Antibody variants against a stress-response A/B barrel protein

The target was a stress-response A/B barrel domain-containing protein from Eubacteriales.

Target sequence: MIRHIVMFKFKEEAEGRSKKENIDIAKKMFMELKNEITYIFKDEVKINSEEADSSNYDLIYIADFNNIEELNKYSVHPEHLKLVSFIKNVREERACIDFEI

Starting antibody Fv, numbered sequentially along each chain: VH: QVQLVQSGAEVKKPGASVKVSCKAFGYTFTYYRIHWVRQAPGQGLEWVGWIQMLDGQTKYAQKFQGRVTMTRDTSISTAYMELSRLRSDDTAVYYCARLRAPEWLKNKQVWGQGTMVTVSS VL: DIQMTQSPSSVSASVGDRVTIACRASQDIEEYLNWYQQRPGKAPQLLIYAADDLISGVPSRFSGSGSGTDFTLTINSLQPEDFATYYCQQWQTRITTFGGGTKLEIK

Backbone model:
Amino acid sequence: MIRHIVMFKFKEEAEGRSKKENIDIAKKMFMELKNEITYIFKDEVKINSEEADSSNYDLIYIADFNNIEELNKYSVHPEHLKLVSFIKNVREERACIDFEI
Amino acid sequence: QVQLVQSGAEVKKPGASVKVSCKAFGYTFTYYRIHWVRQAPGQGLEWVGWIQMLDGQTKYAQKFQGRVTMTRDTSISTAYMELSRLRSDDTAVYYCARLRAPEWLKNKQVWGQGTMVTVSS
Amino acid sequence: DIQMTQSPSSVSASVGDRVTIACRASQDIEEYLNWYQQRPGKAPQLLIYAADDLISGVPSRFSGSGSGTDFTLTINSLQPEDFATYYCQQWQTRITTFGGGTKLEIK
Repeated sequence: MIRHIVMFKFKEEAEGRSKKENIDIAKKMFMELKNEITYIFKDEVKINSEEADSSNYDLIYIADFNNIEELNKYSVHPEHLKLVSFIKNVREERACIDFEI
Repeated sequence: QVQLVQSGAEVKKPGASVKVSCKAFGYTFTYYRIHWVRQAPGQGLEWVGWIQMLDGQTKYAQKFQGRVTMTRDTSISTAYMELSRLRSDDTAVYYCARLRAPEWLKNKQVWGQGTMVTVSS
Repeated sequence: DIQMTQSPSSVSASVGDRVTIACRASQDIEEYLNWYQQRPGKAPQLLIYAADDLISGVPSRFSGSGSGTDFTLTINSLQPEDFATYYCQQWQTRITTFGGGTKLEIK
């Protein structure tokens, strides 16, 4: 099993929307991935707590795949690519790690 | 215009099978799942399952496992639900639906008009 | 499968009233909850996406709240067109589940 973890820091304003609005859109796009990509075993999307340090990353996505081959299929899946296209326009930082579990 | 058009009403006897069709218009059929949801007269909504159009994968509610088969024909943008070993409590309106919110921001689920399946002796 | 319990099963109310409908999940579903309106003889219509996101074209008198296991649909200042049946739906897993429904009737 491969666990995929990605985090994003968002711009204060982008695409005519606030940081908070863009985070909410991204969260809902991540929520949809499981509906369309059947080989995501489980996933989770969370937002940095309002009480936490505002310098932290803003959003985390965690997803489990059978193996690296399915993770590679995910990265080119049309639904994932739509999300990547949106995120590129509104993020300022990205961090990612993939590891065996 | 995005729509789902279902086959007509069916009357069946207990023990028979029924196959309902759902033809999609106005969107890229292979990008989405089709869900099947039924509603017995005067009752609530009950999810039957989904089929993923891209690869034909299915997921069924436990209650229907072993009696339902969902298929598709991508060349004519049509999904099918077949329910076997029918009982009187399978009498319901059967809907097909694209339950996913559209693209990145909205909101446009699409439901078929429903197909009445009546199971009676 | 995740069970969804809706309450009340029916409510009588007058135009202008405020109505609150509850939905409880048998396990944590985060914000993976939708609300639907269904009028007699019609297919259901999505009102609220992901617990609190109002669908475009839905009047602002509708609102959703909640996270985890407890969710609420609120209708402020009921209008004649709001008398219908309302369903919650969880979609956290690849198995979706509807609540039993709440019929909203004119008093």

Every structure and outcome described here was computed, and none was measured in an experiment.

The first mutant combined heavy-chain Q52N with light-chain E30D and was predicted to bind more tightly than the start. In CDR-L1, E30 had formed a salt bridge with target K46 but sat near the like-charged target E44. The shorter aspartate kept that bridge, avoided E44 and also paired with target K27. In CDR-H2, N52 only grazed target T38, where glutamine had packed. Better charge matching is a plausible explanation, though neither mutation was tested alone. Both entered the baseline.

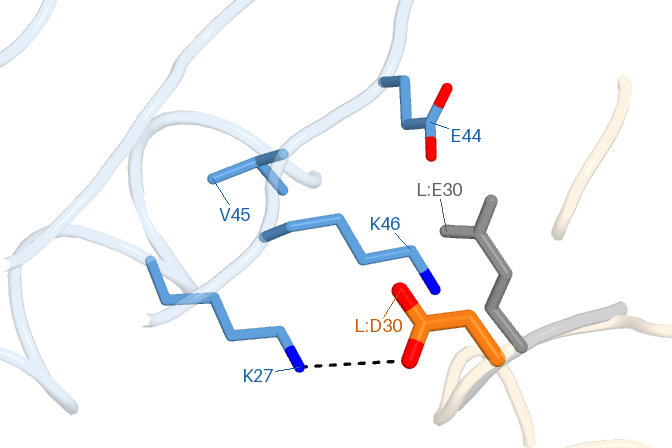
Light-chain E30D beside target K27, E44, V45 and K46, with the old side chain in gray, the new one in orange and target residues in blue. Here and below, any dashes link polar atoms that lie close in one sampled model; only those that persist from model to model count as bonds in the text.

Light-chain Y49R was predicted to bind far more weakly than the baseline. This framework tyrosine had rested against target K28 and hydrogen-bonded to target E32. The mutant gave no reliable model of the complex, but a positive charge in place of a ring beside a lysine was probably a poor fit.

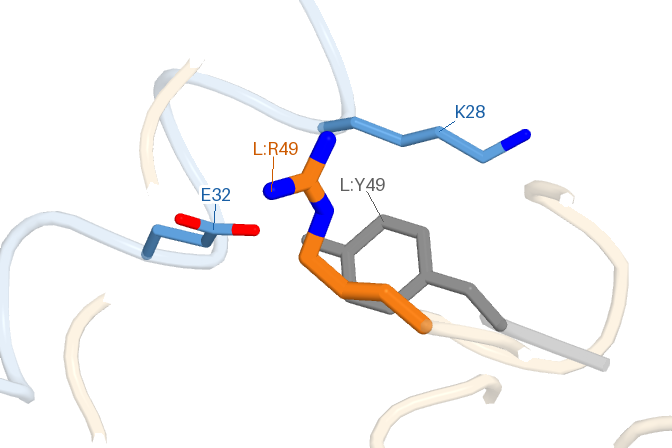
Light-chain Y49R with target K28 and E32.

Light-chain Y49W together with light-chain D52Y was computed to be unfavorable. Tryptophan packed against target K28 and M31 but gave up the hydrogen bond to target E32. In CDR-L2, the salt bridge from D52 to K28 disappeared, and the new tyrosine found no lasting partner. Either loss could have mattered, and neither mutation was kept.

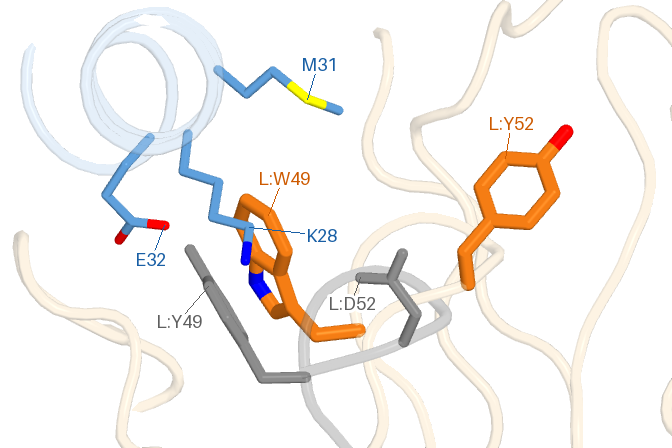
Light-chain Y49W and D52Y with target K28, M31 and E32.

Light-chain E31D was predicted to be neutral. Both acids formed a salt bridge with target K27, suggesting that this CDR-L1 position tolerated either length. The baseline retained E31.

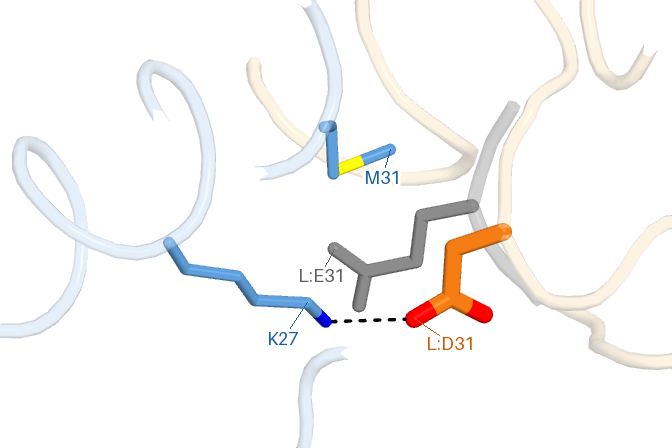
Light-chain E31D near target K27 and M31.

Pairing heavy-chain Q57T with light-chain R94T was predicted to be strongly deleterious, and the antibody could not be placed with confidence. Q57, in CDR-H2, had leaned on target T38. R94, in CDR-L3, had hydrogen-bonded to the backbone of target K34, I37, T38 and I40. Threonine lacks arginine's reach and its spread of hydrogen-bond donors, making R94T the likelier cause, although the pair did not separate the effects.

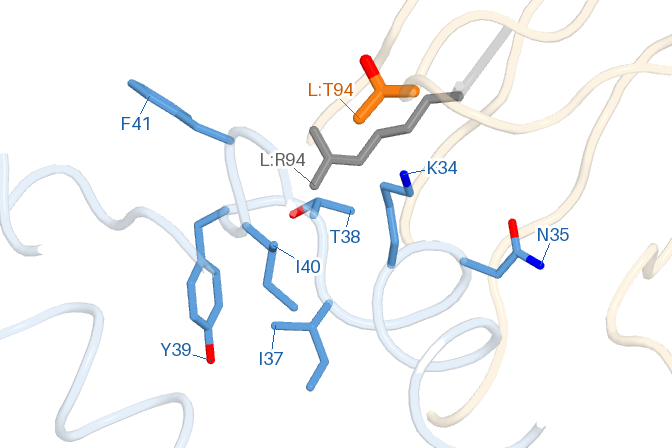
Light-chain R94T with target K34, N35 and I37 through F41.

Light-chain D30A was predicted to bind much worse. Alanine removed the carboxylate that had bridged target K27 and K46. No dependable complex emerged, consistent with those salt bridges helping to anchor CDR-L1.

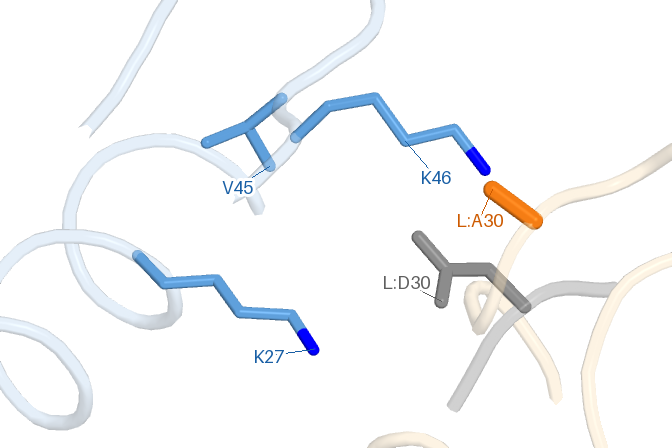
Light-chain D30A with target K27, V45 and K46.

Light-chain D30Y was computed to be highly unfavorable, again leaving the binding mode uncertain. With both a small and a large uncharged residue faring badly, the lost pairing with the target lysines seemed a better explanation than size alone. D30 stayed.

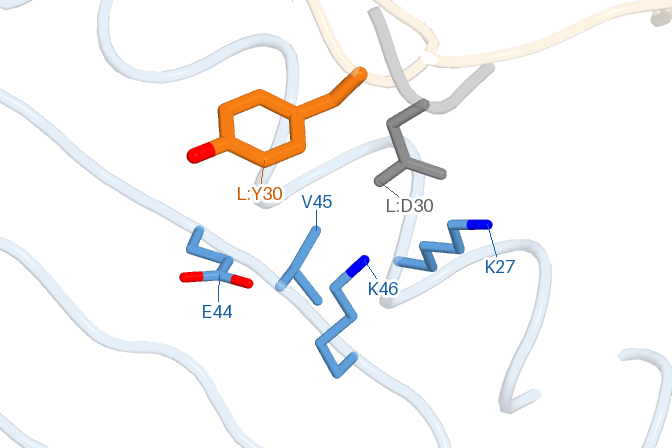
Light-chain D30Y with target K27, E44, V45 and K46.

A mutant carrying light-chain Y49S and D53G was predicted to bind far more weakly. Both original side chains had packed against target K28. Y49 had also bonded to target E32, while D53, in CDR-L2, had formed a salt bridge with K28 despite lying near target D24. The mutant's contacts could not be assigned, but trimming both residues presumably stripped away much of the support around that lysine.

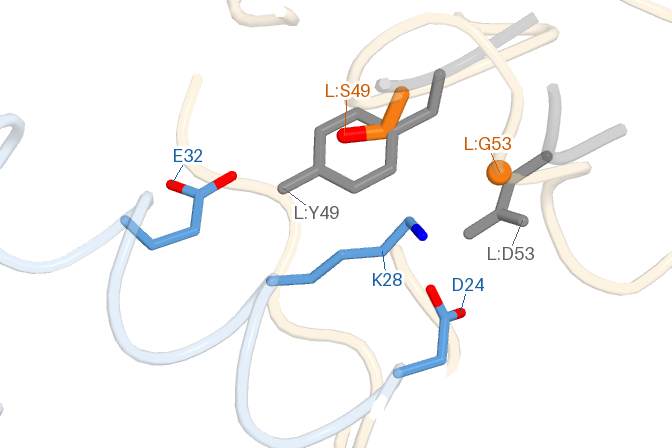
Light-chain Y49S and D53G with target D24, K28 and E32.

Light-chain W91H was predicted to be strongly deleterious. The CDR-L3 tryptophan had lain against M31 and E32 on a target helix. A smaller, more polar histidine probably could not cover that surface, though there was no trustworthy structure in which to check.

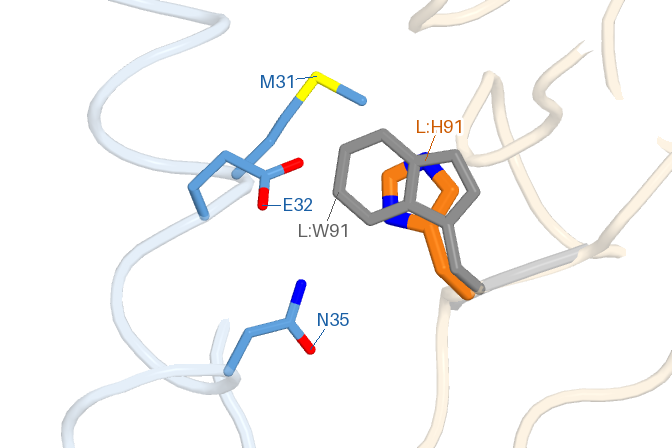
Light-chain W91H beside target M31, E32 and N35.

Heavy-chain R33T with light-chain Y49E was predicted to bind much worse, with no well-defined complex. R33, in CDR-H1, had packed against target N35, bonded to its backbone and formed a salt bridge with target E36. The light-chain mutation removed the ring beside target K28. The blame could not be divided, but every mutant lacking an aromatic residue at light-chain position 49 had fared very poorly.

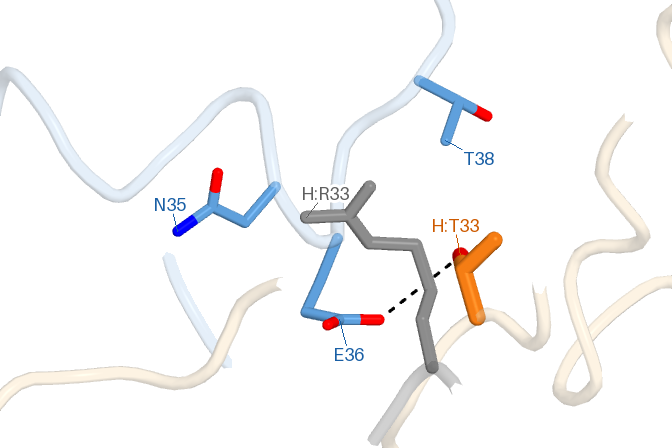
Heavy-chain R33T with target N35, E36 and T38.

Heavy-chain P102D was predicted to be beneficial and joined the baseline. Neither residue at this CDR-H3 position touched the target consistently, so the contacts did not explain the gain. Replacing proline may have allowed the loop to settle differently.

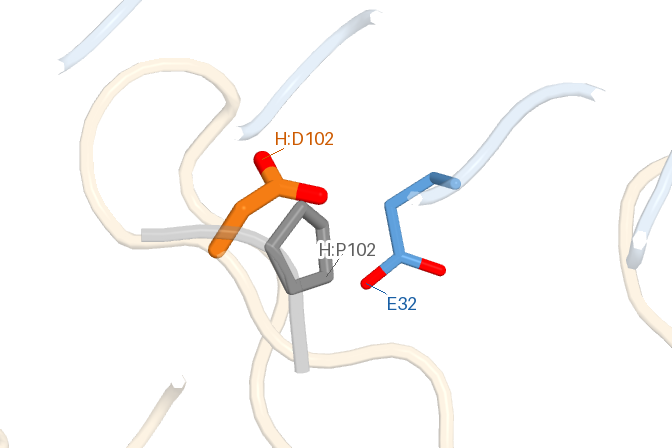
Heavy-chain P102D with target E32.

The combination of heavy-chain R33S and Q57V was predicted to bind more tightly. Serine gave up the salt bridge to target E36 but hydrogen-bonded to that residue through both its side chain and its backbone, and it preserved the bond to the backbone of target N35. Valine still packed against target T38, without the hydrogen bond glutamine had made in the baseline, and heavy-chain D55 now packed there too. Smaller side chains may have let these loops fit more closely. Both mutations were carried forward, their separate contributions unknown.

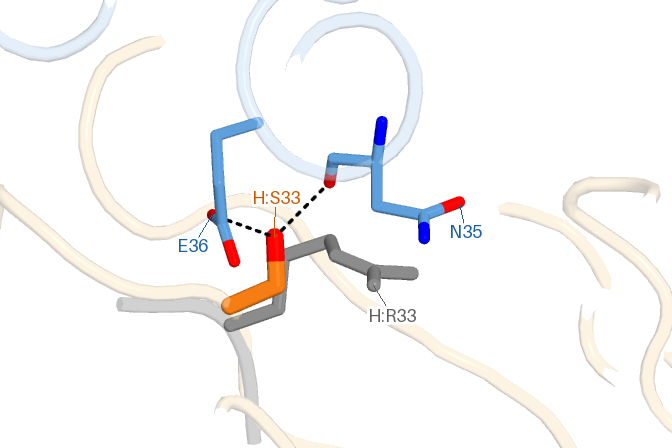
Heavy-chain R33S with target N35 and E36.

Heavy-chain L54E was computed to be favorable and became part of the baseline. The CDR-H2 leucine had simply rested against H77 in a target loop, whereas glutamate hydrogen-bonded to it. A polar partner apparently suited the histidine better. Elsewhere, heavy-chain L105 gained packing against target M29.

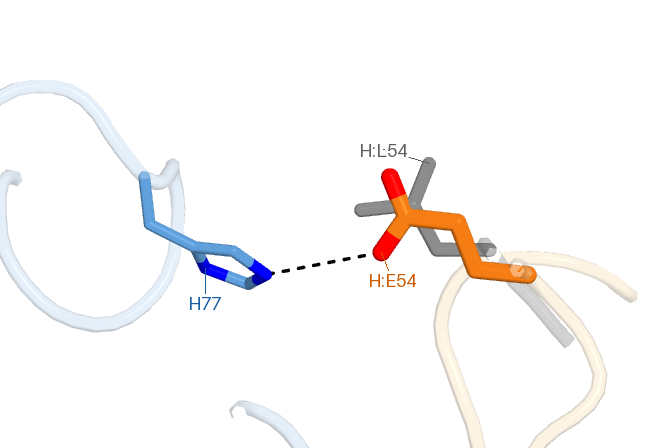
Heavy-chain L54E beside target H77.

Light-chain D30N was predicted to bind more weakly. Asparagine made hydrogen bonds to target K27 and the backbone of target V45 in place of the salt bridges to target K27 and K46. Since it is almost the same shape as aspartate, this pointed to the value of the charge itself. Its hydrogen bonds may explain why the penalty was milder than for alanine or tyrosine.

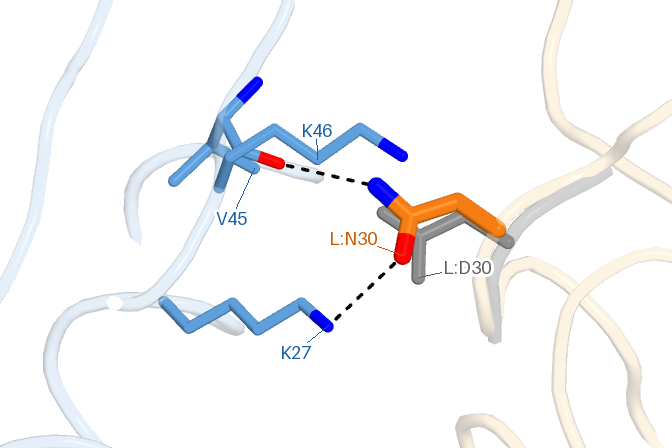
Light-chain D30N with target K27, V45 and K46.

Light-chain Y32T plus W91Y was predicted to bind far worse. In CDR-L1, T32 still touched target M31 but lost tyrosine's hydrogen bond to target K34. Y91 stayed against target E32 and bonded through its backbone to target N35, yet no longer covered M31. Light-chain D30 also lost its bridge to target K46. New heavy-chain contacts with target P78 and K82 evidently did not compensate.

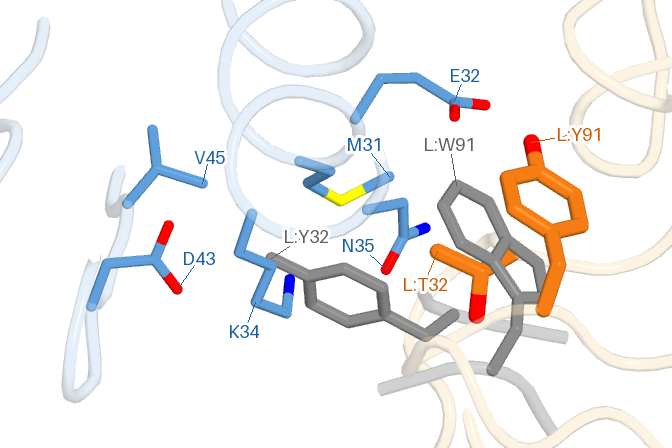
Light-chain Y32T and W91Y with target M31, E32, K34, N35, D43 and V45.

Light-chain W91F alone was computed to be highly unfavorable. Phenylalanine reached target M31 but not target E32. The salt bridge from heavy-chain R100 to E32 also vanished, as did the hydrogen bond from light-chain Y32 to target K34. Taken with the histidine and tyrosine mutants, this suggested that the site needed tryptophan's larger ring system to span M31 and E32.

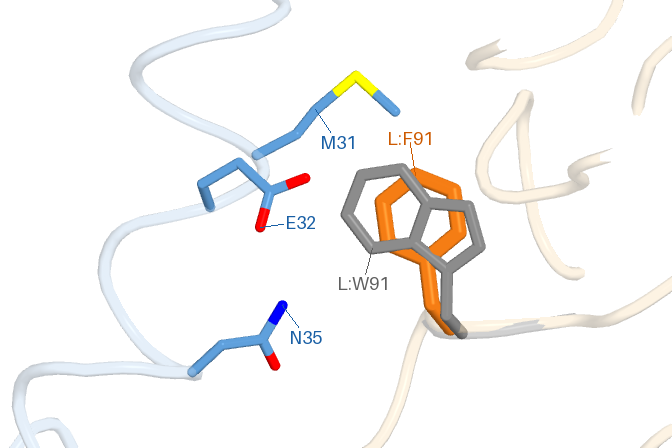
Light-chain W91F beside target M31, E32 and N35.

The best design overall carried heavy-chain R33S, Q52N, L54E, Q57V and P102D with light-chain E30D. It was predicted to bind far better than the start, and its interface was modelled with confidence.

Its sequence: VH: QVQLVQSGAEVKKPGASVKVSCKAFGYTFTYYSIHWVRQAPGQGLEWVGWINMEDGVTKYAQKFQGRVTMTRDTSISTAYMELSRLRSDDTAVYYCARLRADEWLKNKQVWGQGTMVTVSS VL: DIQMTQSPSSVSASVGDRVTIACRASQDIDEYLNWYQQRPGKAPQLLIYAADDLISGVPSRFSGSGSGTDFTLTINSLQPEDFATYYCQQWQTRITTFGGGTKLEIK

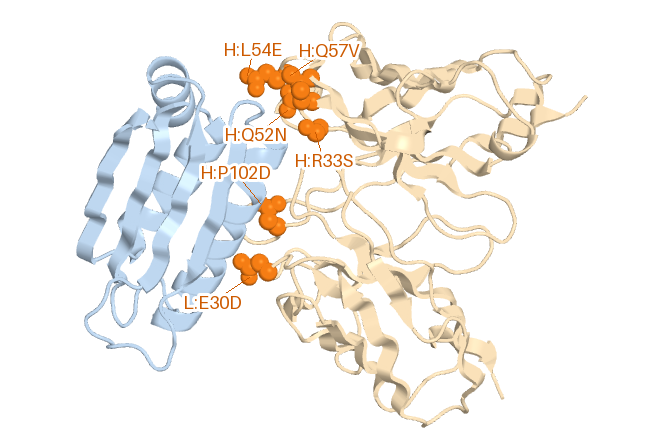
The whole final complex, with the target in pale blue, the antibody in pale orange and side chains that differ from the start as orange spheres.

Against this target, the predictions favored a light chain that met lysines with acids and covered the helix with aromatic rings. The clearest preferences were aspartate at light-chain position 30, between target K27 and K46, and tryptophan at light-chain position 91, over target M31 and E32. Light-chain position 49 did best with tyrosine, which both packed against target K28 and bonded to E32, while position 31 accepted either acid. Light-chain Y32, D52, D53 and the backbone-binding R94 also looked worth keeping, although they were only changed in pairs.

In the heavy chain, the predictions favored glutamate at position 54 facing target H77, aspartate over proline at 102, and serine at 33 together with valine at 57 along target N35 to T38. Heavy-chain R100, bridging target E32, E36 and E79, and heavy-chain W104, against target I25, K28 and M29, were part of the modelled interface but were never varied. The changes to avoid were neutralizing light-chain D30, shrinking light-chain W91 even to another aromatic residue, and removing the ring at light-chain position 49.